# A nanobody against a DUF1657 protein

The target is a small DUF1657 domain-containing protein from Jeotgalibacillus sp. S-D1, and the sequence shown may be just one domain. The site is a helical surface that mixes hydrophobic and charged side chains.

Target sequence: MYISGLTIEVNTMKAADIRACLVNLKKVENSLADLSLKTTNIKEKKVYHDSMLTVSEVINDIKDRLIRIEETPVPSKSN

Starting nanobody: QVQLQESGGGLVQPGGSLRLSCAASGSTFNIIRVGWYRQDPGKGRELVALIAVNGIIRYAGSVKGRFTISRDNAKNTVYLEMSSLKPEDTAVYYCNAKVRVGPGTFEDFWGQGTQVTVSS

Modelled complex:
């Protein structure tokens, strides 16, 4: 089912979309970090910080998956 | 900086149990995950178990059902409870912490390792 040239272009587009998603996730992470710093209530501060770290974990997972996508060989008949 | 101190390794018979501890100190506020890895001589480190800040846990297939990872946030300590130990579990076990050091930026910190030997 795979066409070599088309598969390479699809993988490149998928990587670009994932990188765009990472940019947005980093913006969310930064917003949560800022809320944590500005909030004076200790319990609210903890909620924002924990939420920030959860977004950080998602960013880390997506970065790892991006590495695997960029390392994936072009599909072949033995695929 | 994060410092990790492993403990609890030792010699145990097949079928036995051990509990490893990984105590974190220093700038632990930004740890996003803690994991246990193990290494045979001459080989790379392989993931055994990890626990993320959101509570998600993952295990290597070879240890699933026998090992349990857990976390005590008050003590900044992560545990690996190992049961039904087999000779192939013999390795140096390392604790790893992945830490947020900036926006979308992470560093890995490692402990010194603790030896687990499963032998008759």
């Amino acid at each position: 089912m795979y066409i070599s040239g088309l598969t390479i272009e699809v993988n490149t587009m998928k990587a670009a979309d994932i990188r765009a998603c990472l940019v947005n996730l980093k913006k969310v992470e930064n917003s949560l970090a800022d809320l944590s710093l500005k909030t004076t209530n200790i319990k609210e501060k903890k909620v924002y910080h924990d939420s920030m770290l959860t977004v950080s974990e998602v960013i880390n997972d997506i970065k790892d998956r991006l590495i695997r996508i960029e390392e994936t060989p072009v599909p072949s008949k033995s695929n | 900086q994060v410092q990790l101190q492993e403990s609890g390794g030792g010699l145990v018979q097949p079928g036995g149990s051990l509990r490893l501890s990984c105590a974190a100190s220093g700038s632990t506020f930004n740890i996003i995950r803690v994991g246990w890895y193990r290494q045979d001589p001459g080989k790379g480190r392989e993931l055994v178990a990890l626990i993320a800040v959101n509570g998600i846990i993952r295990y290597a297939g070879s240890v699933k059902g026998r090992f349990t990872i857990s976390r005590d946030n008050a003590k900044n300590t992560v545990y690996l409870e190992m049961s039904s130990l087999k000779p192939e579990d013999t390795a140096v076990y390392y604790c790893n912490a992945k830490v947020r050091v900036g926006p979308g930026t992470f560093e890995d910190f490692w402990g010194q390792g603790t030896q687990v030997t499963v032998s008759s």

Structures and outcomes alike come from computer prediction, not from an assay. Numbering is sequential along each chain, rather than by an antibody scheme.

At the start, the nanobody's CDR1 loop runs from target His49 to target Asp61. CDR2 meets target Leu53, Thr54 and Glu57, while CDR3 spans target Glu29 and the region around target Asn60. Each variant is compared with the baseline, the best design so far. Mutations are always in the binder.

## CDR1 and CDR3 on the helical face

The first variant has tyrosine in place of both Phe29 and Phe106, and it ranks higher than the starting design. Binder Tyr29 behaves as the phenylalanine does, resting against target His49 and hydrogen bonding to it through the backbone. Binder Tyr106 still lies across target Ser56, Ile59 and Asn60, and adds a hydrogen bond to target Glu29. Tyrosine offers a hydroxyl without giving up the ring, though this variant cannot tell us which mutation matters. Both enter the baseline.

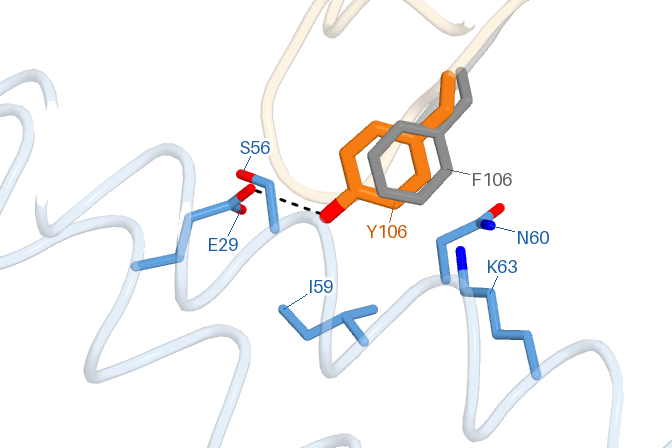
Tyrosine (orange) in place of Phe106 (gray), with target Glu29, Ser56, Ile59, Asn60 and Lys63 in blue. The close-ups each come from a single predicted structure, whose polar contacts are dashed; the text goes by what most predictions agree on, which may be fewer bonds.

With tyrosine in place of Ile32, predicted binding is about the same. The ring covers the same target residues, Leu53, Ser56, Glu57 and Asn60, and adds a hydrogen bond to the last. However, binder Arg33 loses a salt bridge to target Asp64, and binder Gly104 loses its backbone hydrogen bonds to target Glu29 and Lys63. Gain and loss may cancel, and isoleucine stays.

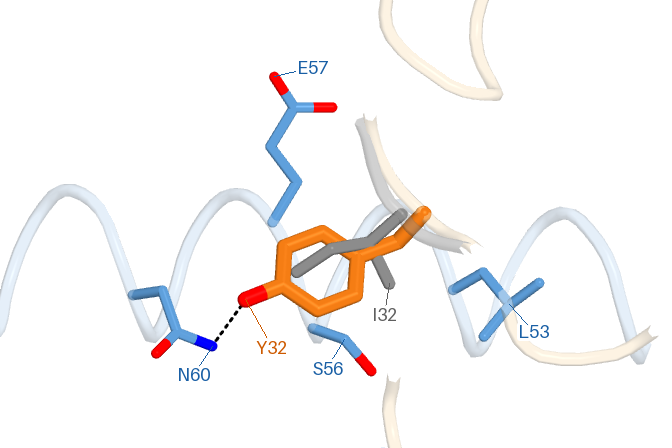
Tyrosine in place of Ile32, beside target Leu53, Ser56, Glu57 and Asn60.

Leucine in place of Arg100 leaves the ranking essentially unchanged. The arginine forms a salt bridge with target Glu29 and lies against target Met52 and Leu53. Leucine keeps only the hydrophobic contacts, and binder Gly104 loses its bond to target Lys63. The charge therefore seems dispensable when the packing is preserved. The baseline keeps arginine.

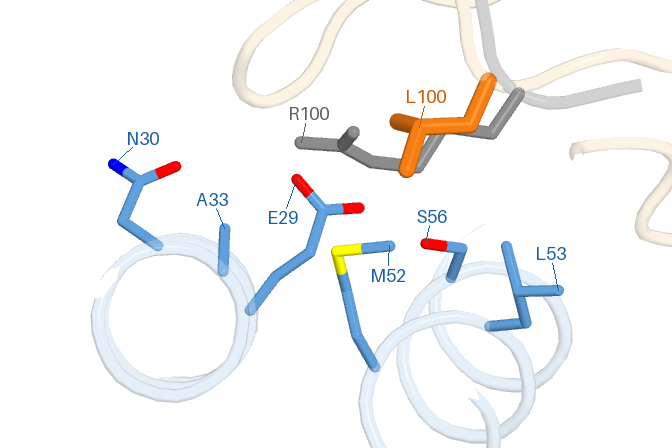
Leucine in place of Arg100, with target Glu29, Met52, Leu53 and their neighbours.

A variant with glutamate in place of Tyr29 and proline in place of Ile32 is expected to be a much weaker binder. The glutamate makes no consistent contact, so this position's hold on target His49 is gone. Proline only grazes target Leu53, where isoleucine covers a broad patch, and binder Arg100 loses contact with that leucine too. Proline restricts the backbone and may distort CDR1, but either mutation could be responsible. Neither is kept.

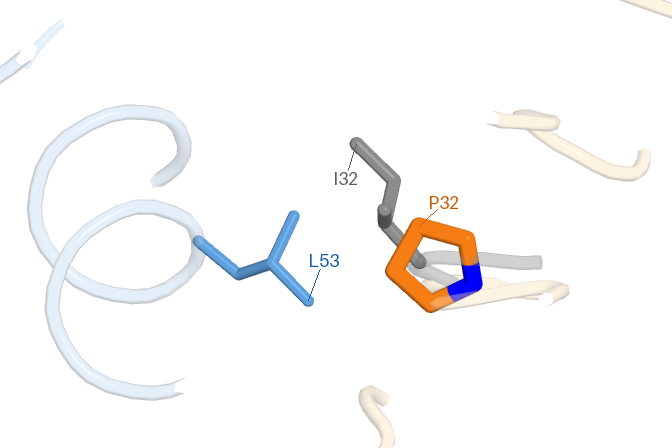
Proline in place of Ile32 near target Leu53, with the old binder laid onto the new pose.

Lysine in place of Gly104 ranks far lower and is discarded. The glycine hydrogen bonds through its backbone to target Glu29 and Lys63, whereas the variant cannot be placed reliably on the target, so there are no new contacts to read. Glycine can adopt backbone angles that other residues resist, and it takes up little room. Either property could matter in this loop.

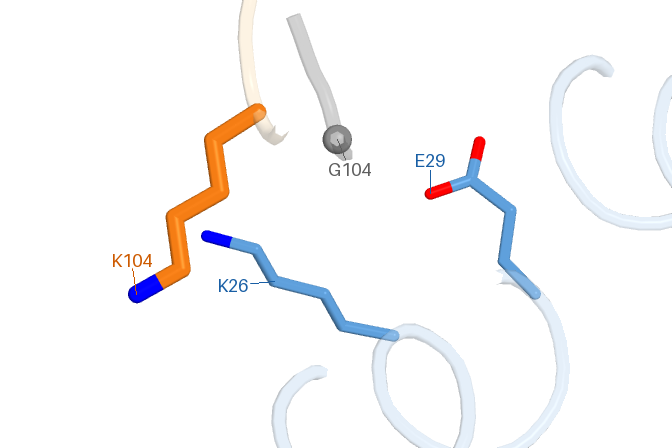
Lysine in place of Gly104 near target Lys26 and Glu29, with the variant laid onto the earlier design's pose.

## The helix from target Asp50 to Asp64

Histidine in place of Val53 gives stronger predicted binding. Valine reaches only target Leu53. Histidine keeps that contact and extends to target Asp50, lying against it and forming a hydrogen bond. A polar ring plausibly suits this boundary between hydrophobic and acidic surface. Nearby, binder Tyr29 gains a further hydrogen bond to target His49 as binder Asn30 loses its own, and binder Ile32 and Arg100 lose contact with target Leu53. His53 joins the baseline.

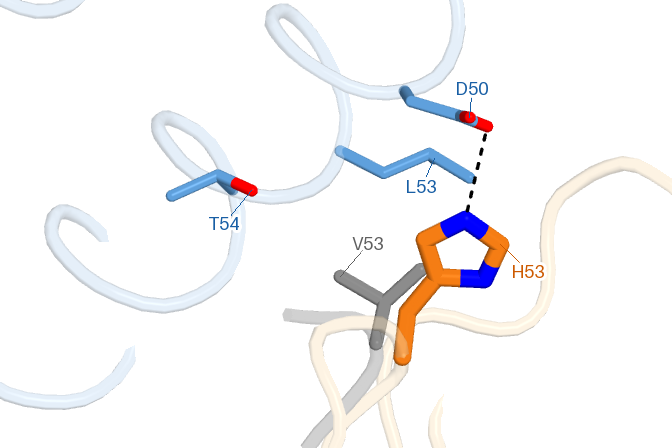
Histidine in place of Val53, with target Asp50, Leu53 and Thr54.

The next variant puts tryptophan in place of Asn30 and asparagine in place of Ile32, and predicted binding is much weaker. The tryptophan reaches target Ala33, Leu37 and Met52, where the original side chain makes only glancing contacts. Binder Asn32 keeps target Ser56 and hydrogen bonds to target Glu57, but leaves target Asn60. Binder Tyr29 trades a hydrogen bond with target His49 for one with target Ser36, and binder Arg100 leaves target Met52. The new contacts may come at the price of a displaced CDR1, and the pair is dropped.

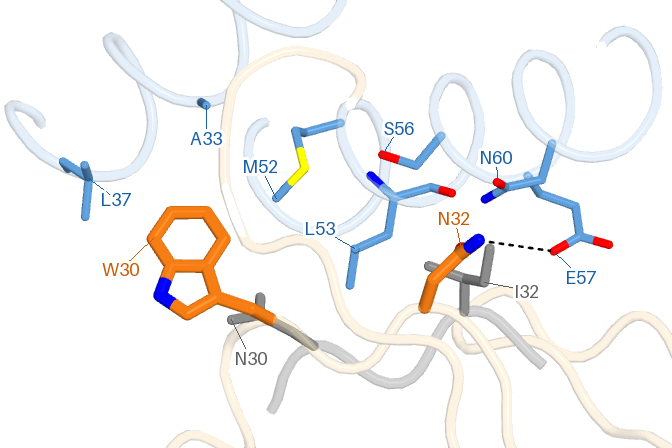
Tryptophan in place of Asn30 and asparagine in place of Ile32, with target Ala33, Leu37, Met52, Ser56 and Glu57 among the residues drawn.

Phenylalanine in place of Tyr106 ranks level with the baseline. Removing the hydroxyl costs hydrogen bonds to target Glu29 and the backbone of target Ser56, but the ring still covers target Ser56, Ile59 and Asn60. This suggests that the ring does most of the work, and it cautions against crediting the first variant's gain to this hydroxyl. Tyrosine remains.

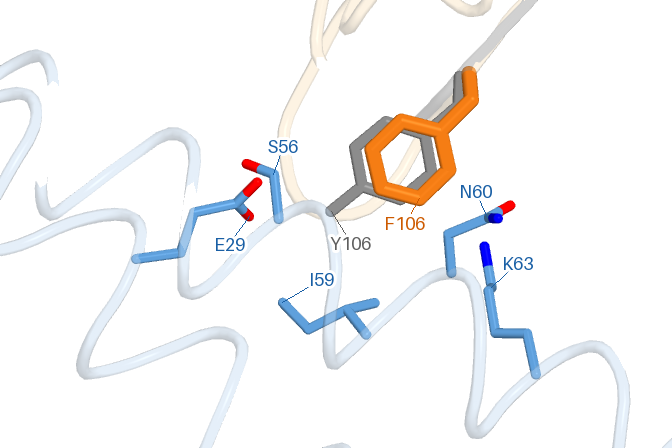
Phenylalanine in place of Tyr106, with target Glu29, Ser56, Ile59, Asn60 and Lys63.

With lysine in place of Ile32, the design is expected to be a far weaker binder. Isoleucine sits against target Ser56 and Asn60, while the lysine variant has no dependable modelled position. Although target Glu57 is close, a positive charge may be costly to tuck against the helix, particularly next to binder Arg33. The baseline is unchanged.

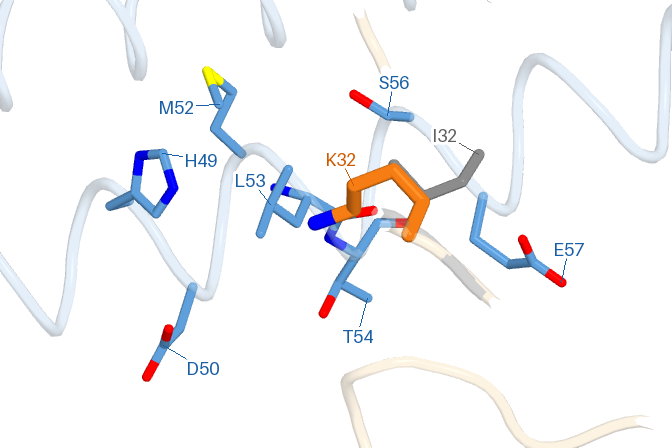
Lysine in place of Ile32 along the target helix from His49 to Glu57, with the variant laid onto the earlier design's pose.

Glutamine in place of Arg33, together with aspartate in place of His53, ranks far lower. The arginine's salt bridges to target Glu57, Asp61 and Asp64 vanish, as do the histidine's contacts with target Asp50 and Leu53. The nanobody docks differently, with its Gln33 hydrogen bonding to target His49 and its Asp53 brushing target Leu37. Both mutations make the binder more negative opposite an acidic surface, a likely cause, though their effects cannot be separated. Neither goes forward.

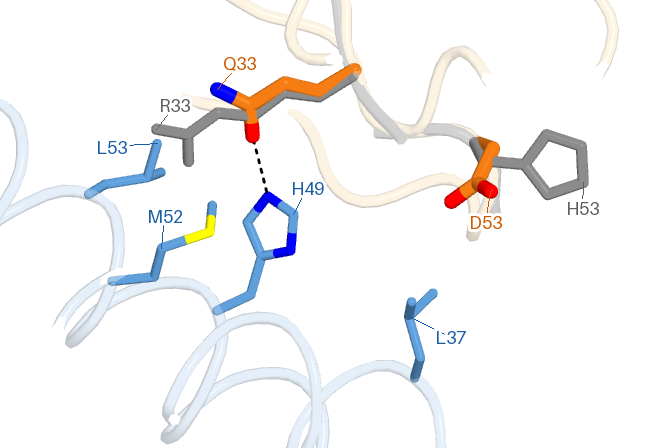
Glutamine in place of Arg33 and aspartate in place of His53, near target Leu37, His49, Met52 and Leu53, with the old binder laid onto the new pose.

## Around target Asn60, Leu53 and Thr54

Predicted binding is weaker with histidine in place of Lys98. Both side chains lie against target Asn60, and histidine even adds a hydrogen bond to it, so the contacts do not explain the result. One possibility is that lysine's positive charge helps near the acidic helix, since histidine is mostly neutral. Lysine is retained.

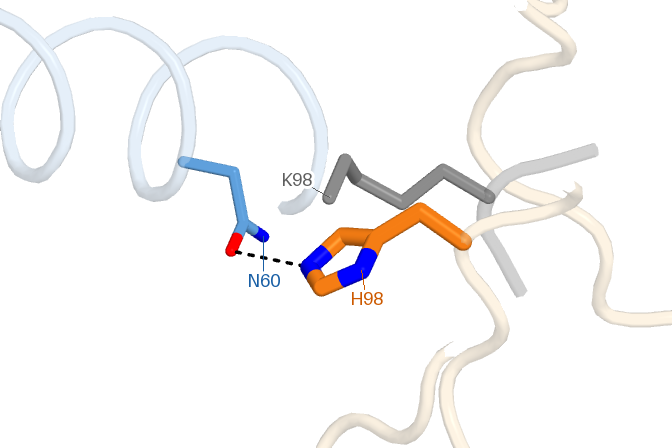
Histidine in place of Lys98, next to target Asn60.

Tryptophan in place of Ile31 makes no real difference to the ranking and is not adopted. Each residue has only marginal contact with target Leu53. The side chain probably points away from the interface, where extra bulk finds nothing to cover.

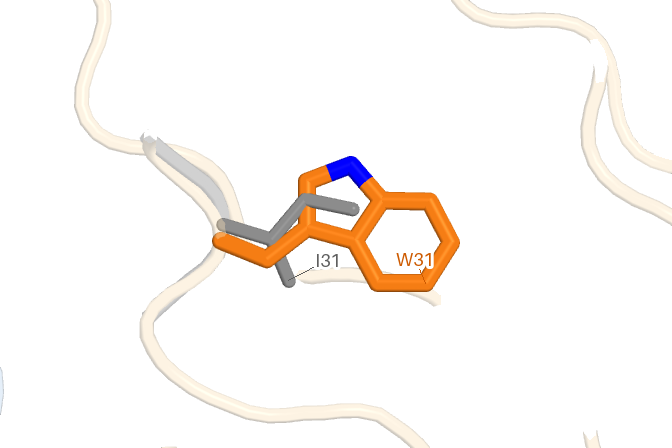
Tryptophan in place of Ile31, with no target residue close enough to be drawn.

For serine in place of Asn54, predicted binding is unchanged. Both small polar residues just skim target Thr54, so little seems to depend on the choice between them. Asparagine stays.

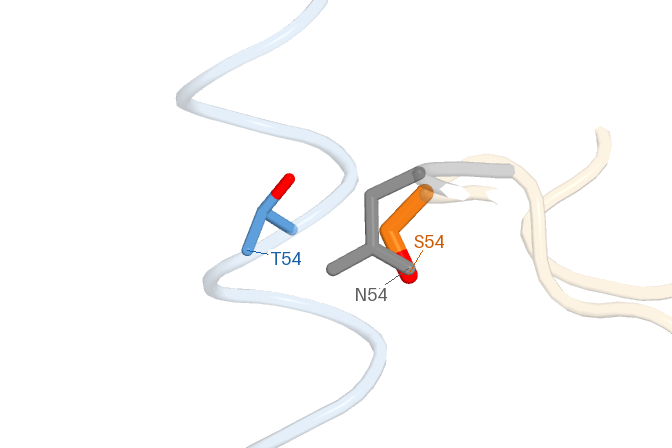
Serine in place of Asn54, beside target Thr54.

Leucine in place of Tyr106 is expected to make a much weaker binder. It touches only target Asn60, giving up target Ser56 and Ile59 along with the tyrosine's hydrogen bonds. Binder Asn30 and Ile32 gain contacts, but binder Tyr29 loses a hydrogen bond to target His49 and binder Arg58 loses a salt bridge to target Asp61. Since phenylalanine is tolerated, the likely problem is the missing flat ring, which a branched aliphatic chain cannot mimic. The baseline keeps tyrosine.

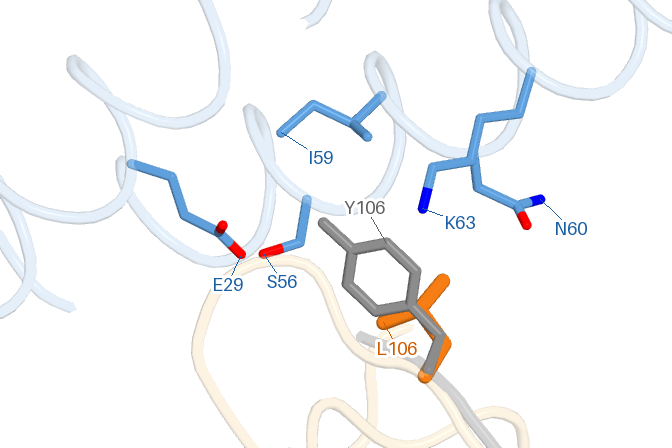
Leucine in place of Tyr106, with target Glu29, Ser56, Ile59, Asn60 and Lys63.

A variant carrying methionine in place of Ile32 and tyrosine in place of Pro103 ranks lower. Methionine keeps target Ser56 and exchanges target Asn60 for Glu57. The tyrosine lies against target Lys26 and Asn30, whereas proline hardly reaches the target, and binder Asn30 regains its hydrogen bond to target His49. These contacts do not account for the decline. Losing proline's rigidity may loosen CDR3, but neither mutation is isolated, and both are set aside.

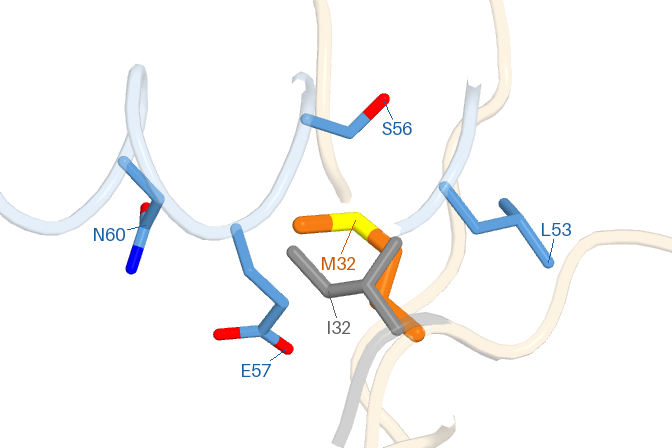
Methionine in place of Ile32, with target Leu53, Ser56, Glu57 and Asn60.

## Binder positions 29, 32 and 106

Serine in place of Tyr29, combined with phenylalanine in place of Tyr106, ranks about even with the baseline. Serine loses the ring's contacts with target His49 but preserves the backbone hydrogen bond. Phenylalanine again covers target Ser56, Ile59 and Asn60 without hydrogen bonding. As that mutation is neutral alone, binder position 29 apparently needs no ring in this setting, and its backbone may matter more. Both tyrosines remain in the baseline.

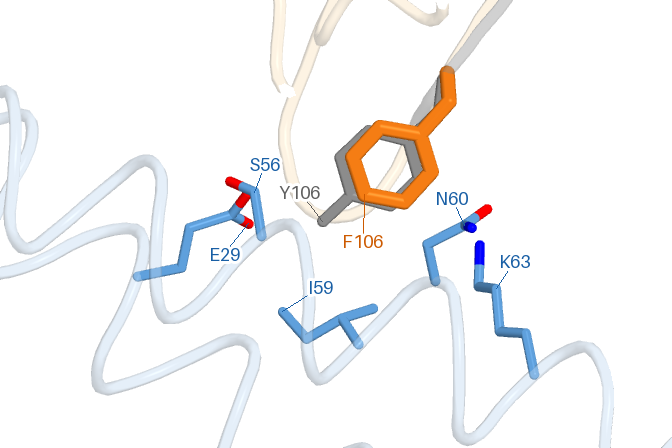
Phenylalanine in place of Tyr106, shown with target Glu29, Ser56, Ile59, Asn60 and Lys63.

With glutamine in place of Tyr29 and arginine in place of Ile32, predicted binding is far weaker. The original residues hold target His49, Ser56 and Asn60, but the variant yields no trustworthy docked structure. The result resembles that of lysine at binder position 32, which makes the positive charge a suspect, although glutamine may contribute. The pair is rejected.

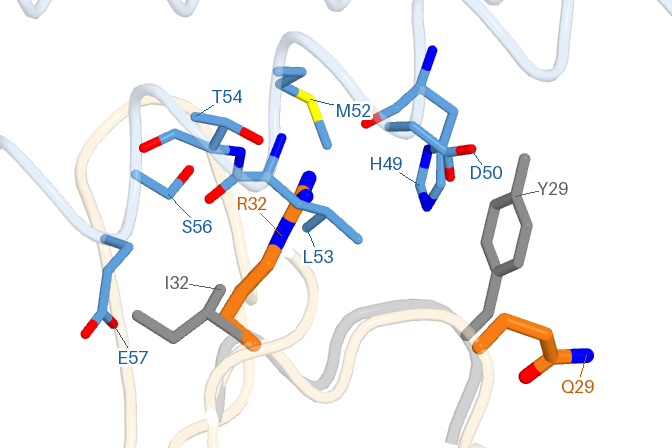
Arginine in place of Ile32 and glutamine in place of Tyr29, along the target helix from His49 to Glu57, with the variant laid onto the earlier design's pose.

Tyrosine in place of Ile32, now on a baseline containing His53, again ranks about the same. The ring adds target Leu53 and Glu57 to the isoleucine's contacts. In CDR3, binder Arg100 gains a hydrogen bond to target Asn30 and binder Tyr106 shifts from target Asn60 toward Glu29, while binder Gly104 once more loses its backbone bonds. The larger residue seems to fit at some cost to the neighbouring loop, and it is not carried forward.

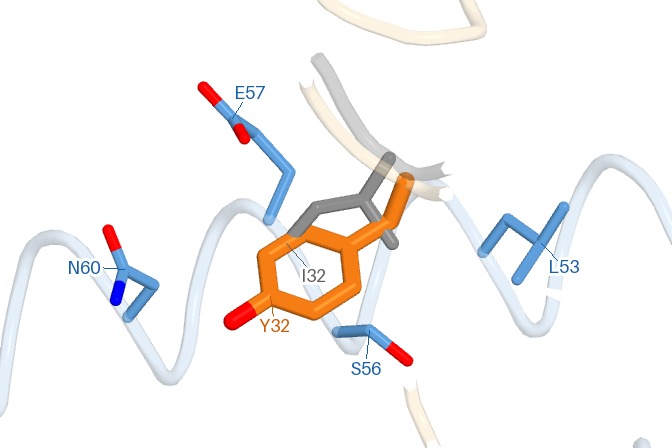
Tyrosine in place of Ile32, among target Leu53, Ser56, Glu57 and Asn60.

Valine in place of Ile32 is expected to give a stronger binder. One carbon smaller, it keeps target Ser56 and touches target Glu57 instead of Asn60. Binder Asn30 recovers its hydrogen bond to target His49, and binder Arg58 gains a salt bridge to target Asp64, though it also approaches the like charge of target Arg65. Binder Arg33 loses target Asp61, and binder Gly104 loses target Lys63. With such mixed changes the cause is uncertain, but a compact branched side chain may let the loops settle more comfortably. Valine enters the baseline.

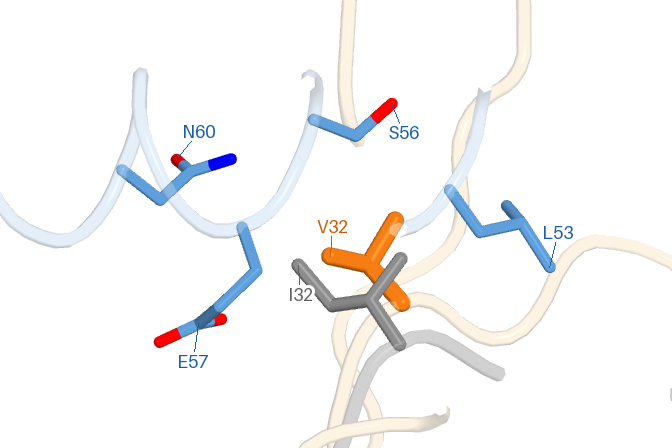
Valine in place of Ile32, with target Leu53, Ser56, Glu57 and Asn60.

## The whole interface

This last baseline is the best design overall. It carries Tyr29, Val32, His53 and Tyr106, ranks far higher than the starting nanobody, and has a confidently predicted interface.

Final nanobody: QVQLQESGGGLVQPGGSLRLSCAASGSTYNIVRVGWYRQDPGKGRELVALIAHNGIIRYAGSVKGRFTISRDNAKNTVYLEMSSLKPEDTAVYYCNAKVRVGPGTYEDFWGQGTQVTVSS

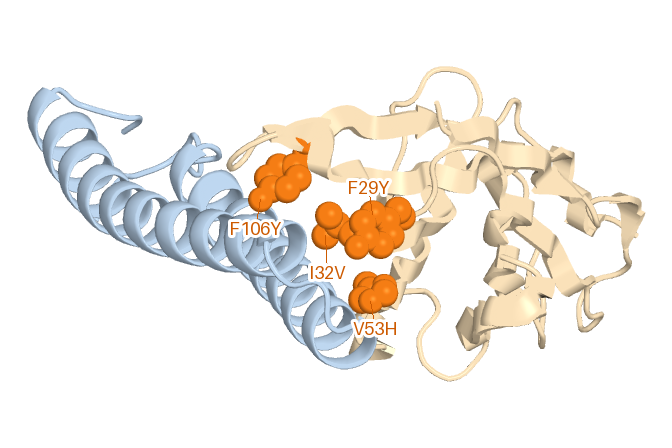
The whole final complex, with the target pale blue, the binder pale orange and the side chains that differ from the start as orange spheres.

The predictions favor an aromatic ring at binder position 106, lying over target Ser56 and Asn60. Tyrosine and phenylalanine both serve, but leucine does not. At binder position 53 they favor histidine, which spans target Asp50 and Leu53. At binder position 32, valine does best, with isoleucine and tyrosine behind it. Lysine should be avoided there, and arginine, proline, asparagine and methionine are suspect, though each appears only alongside another mutation.

The acidic stripe of target Glu57, Asp61 and Asp64 appears to want positive partners, supplied by binder Arg33 and Arg58, and the predictions prefer lysine to histidine at binder position 98. Binder position 29 holds target His49 through its backbone with either a ring or serine, and binder position 100 covers target Met52 with either arginine or leucine. Binder Gly104, whose backbone meets target Glu29, is safest left alone, while binder positions 31 and 54 tolerate the substitutions tried.

Overall, the predictions favor well-fitted, uncharged side chains against the middle of the helix and positive charge toward its acidic residues. They argue against making that binder face more negative, and against adding bulk or hydrogen bonds for their own sake.